Mutating a nanobody against an Ada DNA repair metal-binding domain-containing protein

The target is an Ada DNA repair metal-binding domain-containing protein, or possibly one domain of it, with this sequence: MLIRHIACVDAEIRSKIRTSEICFAGNRKLKIYGKLSCRSGKRMLRQNRVFFASEQQALLGGYRPCGHCMRAEFVKWKNTEMR

The binder is a nanobody that starts as: QLQLVESGGGLVQAGGSLRLSCTASGRTAFMGWFRQGPGKEREFVARILVGYGLTYYADSVKGRFTISRDNAKNTLYLQMNSLKSEDTAVYYCAANRRRTDPSADQYESWGKGTRVTVSS

The target's site spans helical residues Q56, L59 to G61 and K76 to K78, strand residue K31, and loop residues including G62 and T80 to M82. Its chain ends at R83. Numbering is sequential along each chain, without an antibody scheme, and CDR1 to CDR3 are the nanobody's variable loops.

All structures and binding effects here are model predictions, so experiments might show something different. Each round mutates the parent, meaning the best binder so far.

Do F30V in CDR1 and T55E in CDR2 raise predicted binding? They don't; they lower it sharply. The parent's F30 rests against target L60 and G62, while its T55 only grazes that leucine. The variant cannot be placed reliably. Valine may be too short to replace the ring, or glutamate may bring an unwelcome charge near a nonpolar patch.

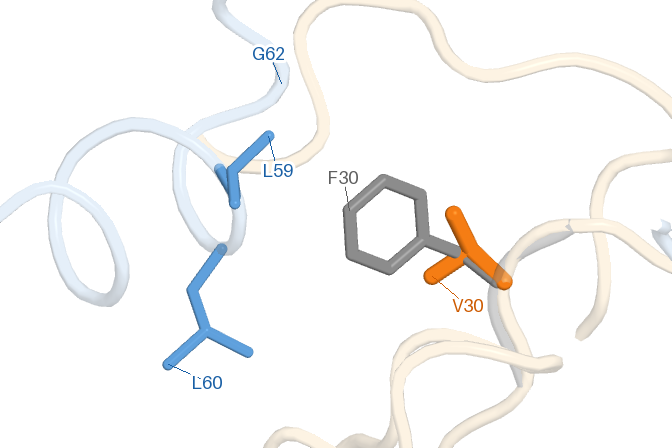
F30V, overlaid on the parent's pose, with the old side chain gray, the new one orange, and target L59, L60 and G62 blue. These views use one predicted model apiece and draw its polar contacts as dashes; the description keeps to bonds found in a majority of the models.

A quick check on T28S with Q106Y: predicted gain, loss, or wash? A wash, so the parent stays. In CDR1, T28 hydrogen-bonds to the backbone of target R83, whereas serine finds no lasting partner. CDR3 position 106 has none before or after, and binder R47 gains packing against target L60. The bonds from T28 therefore look dispensable, or easily offset.

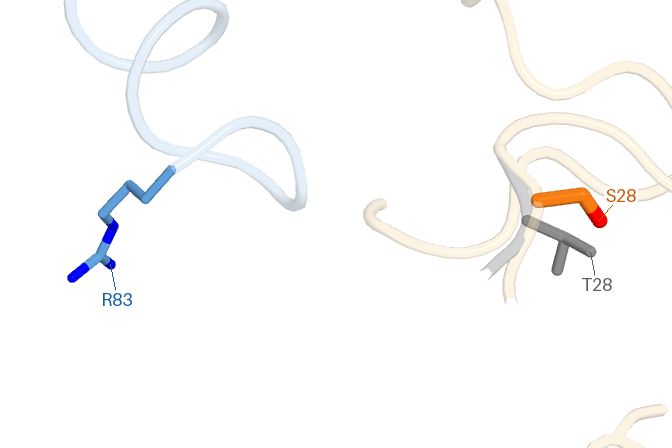
T28S, shown with target R83.

Is Y52H with L54I an upgrade over the parent for predicted binding? No, it's a large downgrade. In CDR2, Y52 lies against target L59 and T80, and L54 against target Q56, L59 and L60. No dependable pose emerges for the variant. Histidine is smaller and more polar than tyrosine, and isoleucine branches closer to the backbone than leucine, so either could spoil the fit.

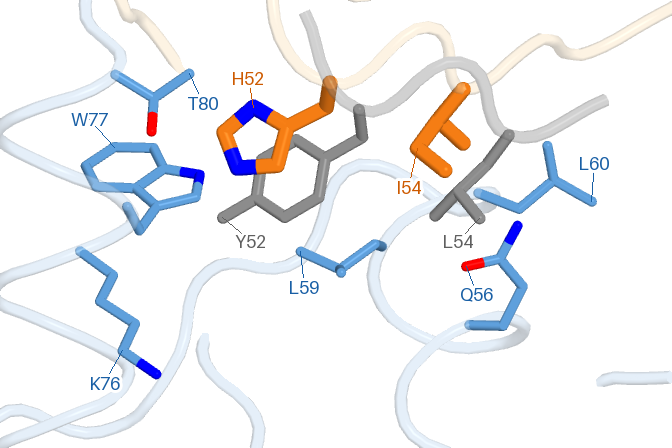
Y52H and L54I with target Q56, L59, L60, K76, W77 and T80.

Do Y52R and L54F, at the same positions, raise predicted binding? They don't; it falls steeply, and the variant's placement is uncertain. Arginine puts a charge where tyrosine meets target L59, while phenylalanine puts a rigid ring where leucine fits the helix. This patch plausibly selects for shape as well as nonpolar character, though neither mutation is tested alone.

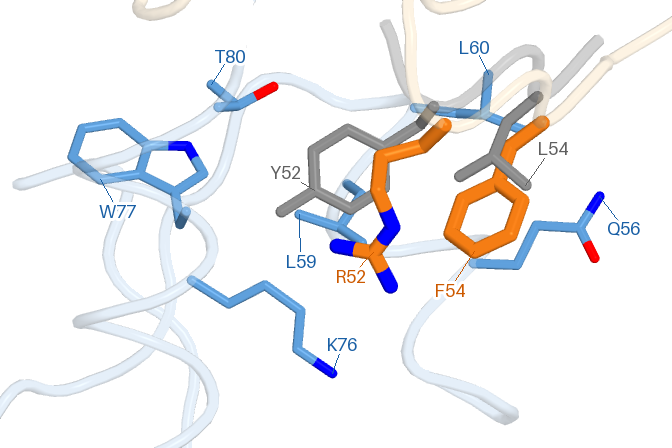
Y52R and L54F with target Q56, L59, L60, K76, W77 and T80.

What is the prediction for L49A with R97I: gain, loss, or wash? A large loss. In the parent, L49 of CDR2 presses on target L59, and R97 of CDR3 has no stable contact. Alanine would remove most of that leucine-to-leucine packing, a reasonable explanation, but the variant has no trustworthy pose and R97I could also disturb its loop.

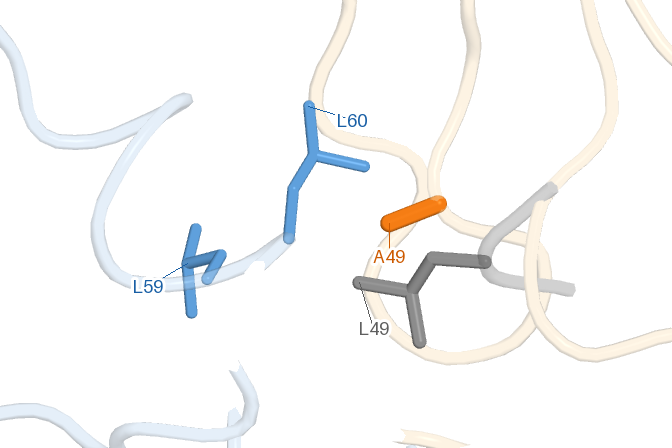
L49A, shown with target L59 and L60.

Is R27F with R99L a predicted upgrade? No, it's a downgrade. In CDR1, R27 leans on target R83. In CDR3, R99 packs against target W77 and M82 and hydrogen-bonds to the W77 backbone. Both replacements remove positive charge, and leucine's side chain cannot make that bond. Without a reliable pose for the variant, the cause stays open.

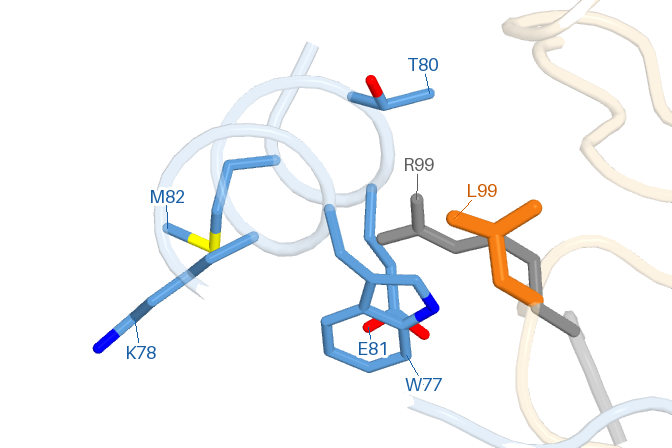
R99L with target W77, K78, T80, E81 and M82.

Do T28M and R47W raise modelled binding? They don't; they lower it greatly, leaving no convincing pose. The parent's T28 hydrogen-bonds to target R83, and its R47, at the base of CDR2, to the backbone of target L60. Since T28 has lost its bonds before without an overall penalty, suspicion falls more on the bulky tryptophan, although methionine is not cleared.

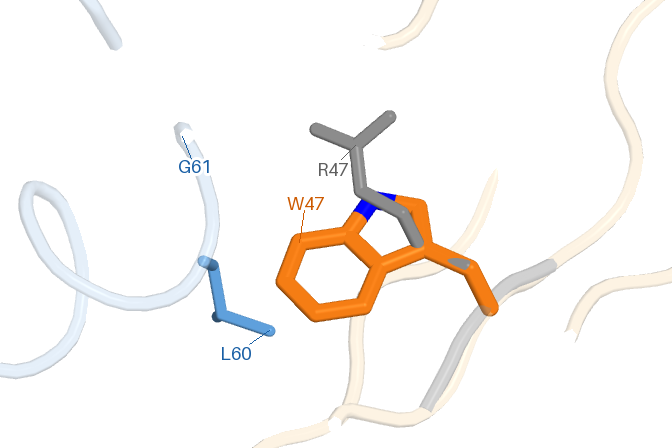
R47W, overlaid on the parent's pose, with target L60 and G61.

How about R27W with L54M: predicted gain, loss, or wash? A large loss. Tryptophan replaces the binder arginine beside target R83, and methionine replaces the leucine nestled against target Q56, L59 and L60. Methionine is also nonpolar, but its unbranched, flexible chain may fill that space less well. The charge lost at 27 could matter too, and the variant's position is too uncertain to decide.

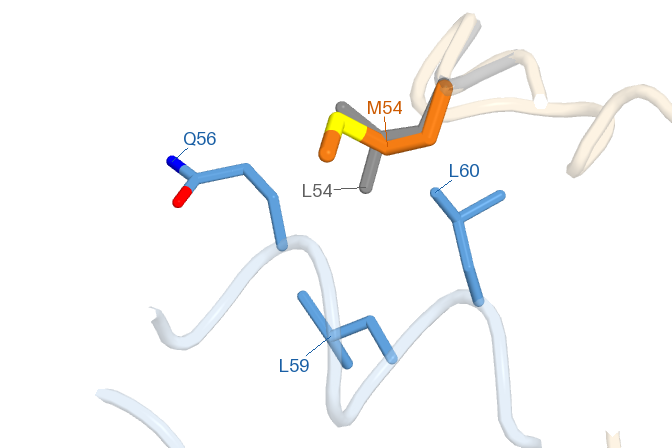
L54M, overlaid on the parent's pose, with target Q56, L59 and L60.

Is T28A with T100N an upgrade for predicted binding? Yes, it's an upgrade, and this variant becomes the parent. A28 gives up the bonds to target R83 and just brushes target M82. In CDR3, T100 only skims target G62, but N100 makes a backbone hydrogen bond with target K31. Binder P102 also settles against target G61, while binder F30 loses its packing on target G62. Better seating of CDR3 may explain the gain, though either mutation could contribute.

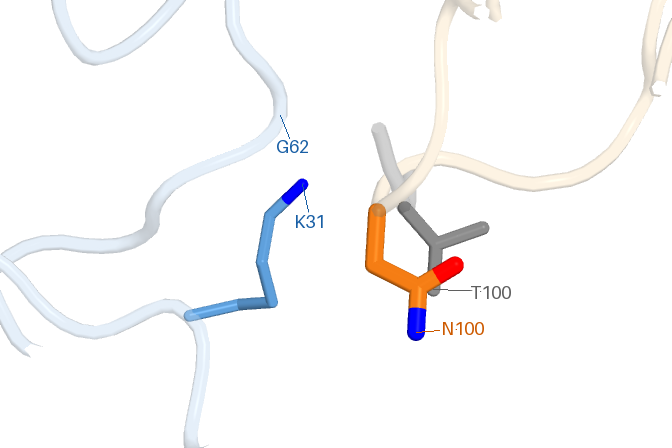
T100N, shown with target K31 and G62.

Do A28S and N100T raise predicted binding? They don't; they lower it, so A28 and N100 stay. Serine loses alanine's faint touch on target M82. The restored threonine merely grazes target K31 and G62, without the hydrogen bond. Binder P102 also comes away from target G61, and binder R27 from target M82. This supports a role for asparagine in seating CDR3, but position 28 again changes alongside it.

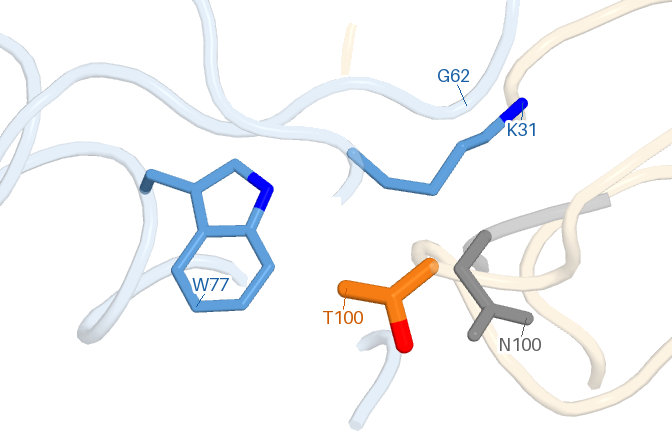
N100T with target K31, G62 and W77.

A quick check on G51H with P102Q: predicted gain, loss, or wash? A large loss. In the parent, G51 of CDR2 lies just within reach of target T80, and P102 rests on target G61. The variant settles into no clear pose. Histidine may crowd a spot where glycine needs almost no room, while glutamine removes the proline ring that both stiffens CDR3 and meets the target.

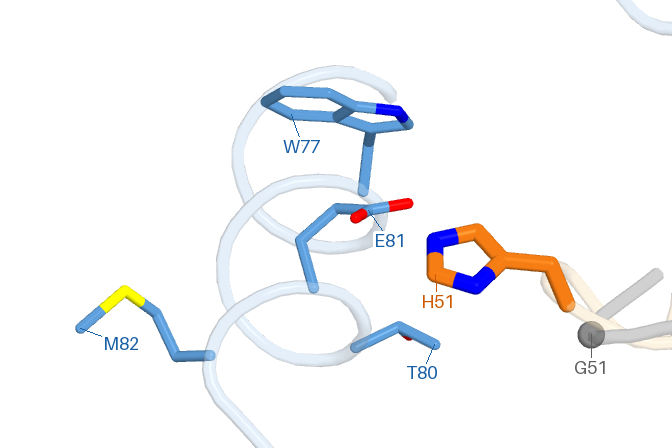
G51H with target W77, T80, E81 and M82.

Is G51A with Y56V a predicted upgrade over the parent? No, it's a downgrade. Alanine skims target T80 just as glycine does, and valine, at the end of CDR2, still meets target L60 in tyrosine's place. The contacts therefore don't explain the drop. Valine may cover less of the leucine, or the loop may need a backbone shape that glycine adopts more easily.

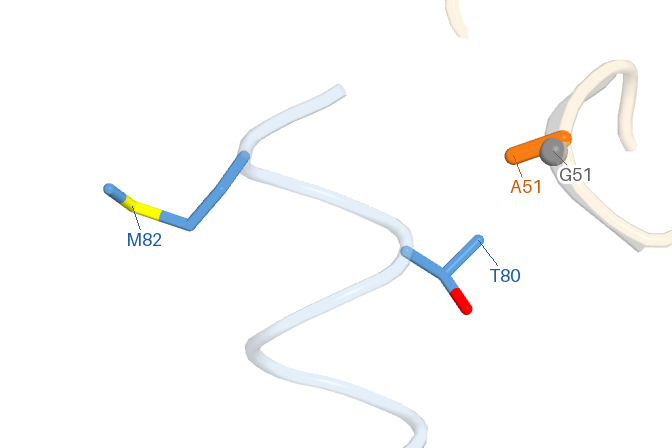
G51A, shown with target T80 and M82.

Do N96T and Q106G, near the two ends of CDR3, raise modelled binding? They do, by a large margin, and both are carried into the new parent. Neither position holds a lasting contact with the target before or after, although binder F30 regains its packing on target G62. The effect is presumably indirect. Branched threonine restricts the backbone and glycine frees it, so either or both may help the loop take a suitable shape.

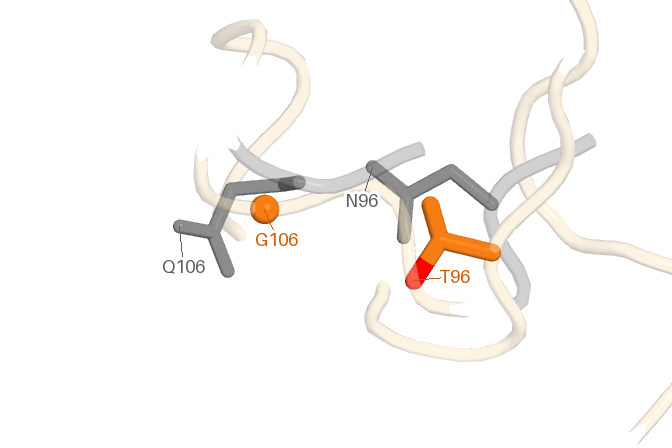
N96T and Q106G, with no target residue close enough to draw.

Are Y52L and R99P a predicted gain, loss, or wash? A large loss. In this parent, Y52 spans target L59, W77 and T80. Leucine keeps only L59 of these, and adds a backbone hydrogen bond with target E81. Binder R99 rests on target W77 and hydrogen-bonds to the backbones of W77 and T80, whereas proline packs against target W77 and M82 without those bonds. New contacts from binder R27 to target T80 and binder L49 to target E81 do not make up the difference. Lost aromatic coverage, a proline-distorted loop, or both could be responsible.

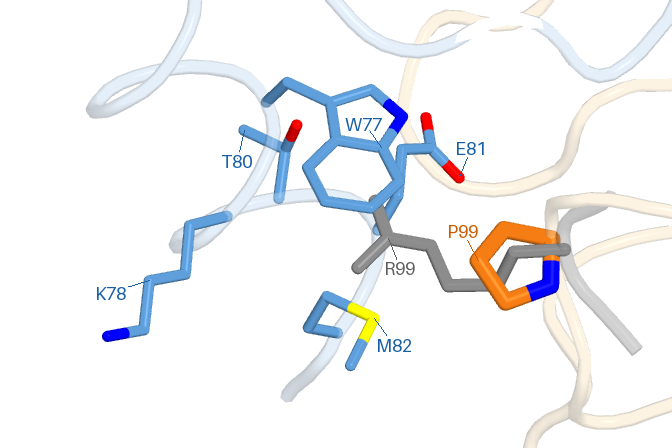
R99P with target W77, K78, T80, E81 and M82.

Is T55M with R99M an upgrade for predicted binding? No, it's a sideways move, and the parent stays. Position 55 still only brushes target L60. M99 gives up arginine's hydrogen bonds but lies along target W77, T80 and E81. Binder Y52 gains contact with target K76, while binder F30 and N100 lose their packing on target G62 and K31, respectively. A long, flexible side chain at 99 seems able to trade hydrogen bonds for packing, which the shorter leucine and proline may do less well.

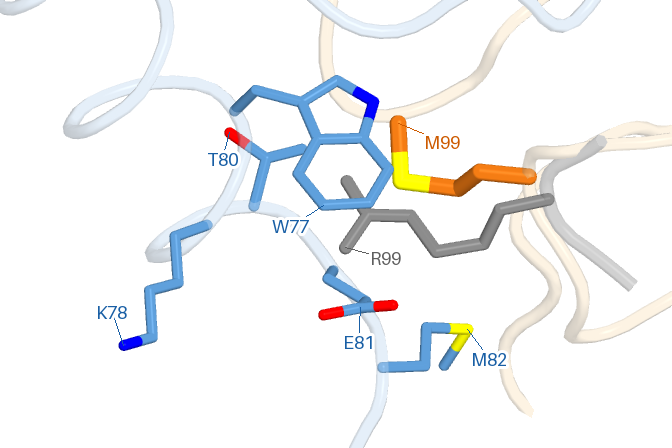
R99M with target W77, K78, T80, E81 and M82.

Do A104E and D105G raise predicted binding? They don't; it is about flat, and neither is kept. These CDR3 positions have no stable target partner in either design. The pair shifts a negative charge by one residue and adds flexibility, probably too far from the interface to matter.

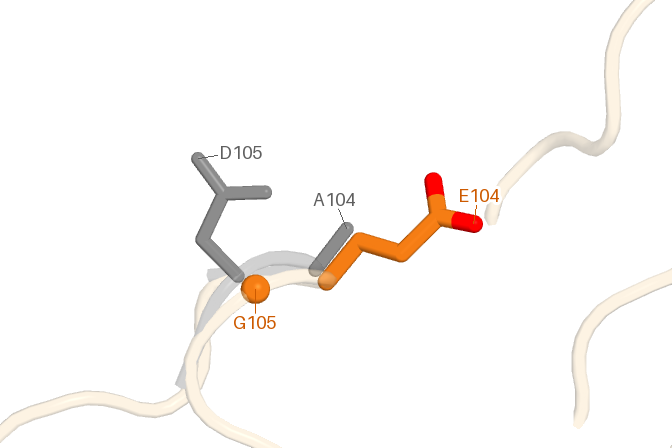
A104E and D105G, with no target residue close enough to draw.

The best design carries T28A, N96T, T100N and Q106G. It is predicted to bind far better than the start, with moderate confidence in its modelled interface. Its sequence is: QLQLVESGGGLVQAGGSLRLSCTASGRAAFMGWFRQGPGKEREFVARILVGYGLTYYADSVKGRFTISRDNAKNTLYLQMNSLKSEDTAVYYCAATRRRNDPSADGYESWGKGTRVTVSS

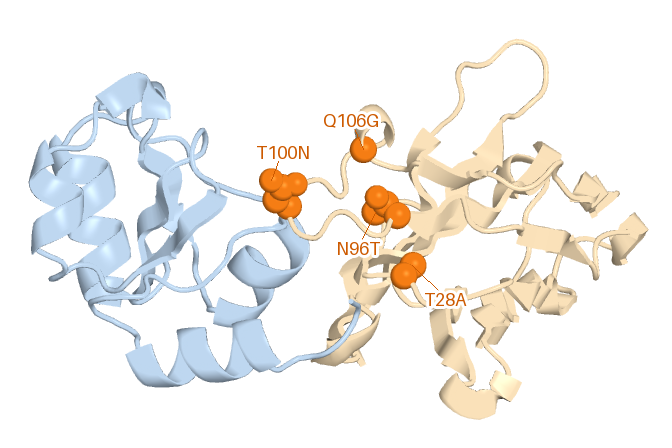
The final complex, with the target pale blue, the binder pale orange, and the side chains changed by T28A, N96T, T100N and Q106G as orange spheres.

The predictions favor a binder that covers target L59 and L60 with closely fitting nonpolar groups: aromatic rings at binder positions 30, 52 and 56, and leucines at 49 and 54. Polar contacts surround that core. Binder R47 bonds to the backbone of target L60, and binder N100 engages target K31, with binder P102 nearby on target G61 and G62. In the best design, binder R27 forms a salt bridge with target E81, and binder A29 and R97 meet target M82. Position 99 appears to need a long, flexible side chain against target W77, either arginine or methionine.

The models also favor keeping glycine at binder position 51, alanine at 28, and the T96 and G106 pair that may shape CDR3 from outside the interface. They argue against shrinking or reshaping the nonpolar core, adding charge beside it, or replacing binder R27 and R47 with aromatic rings. Because every round changes two residues, each preference at a single position remains an inference.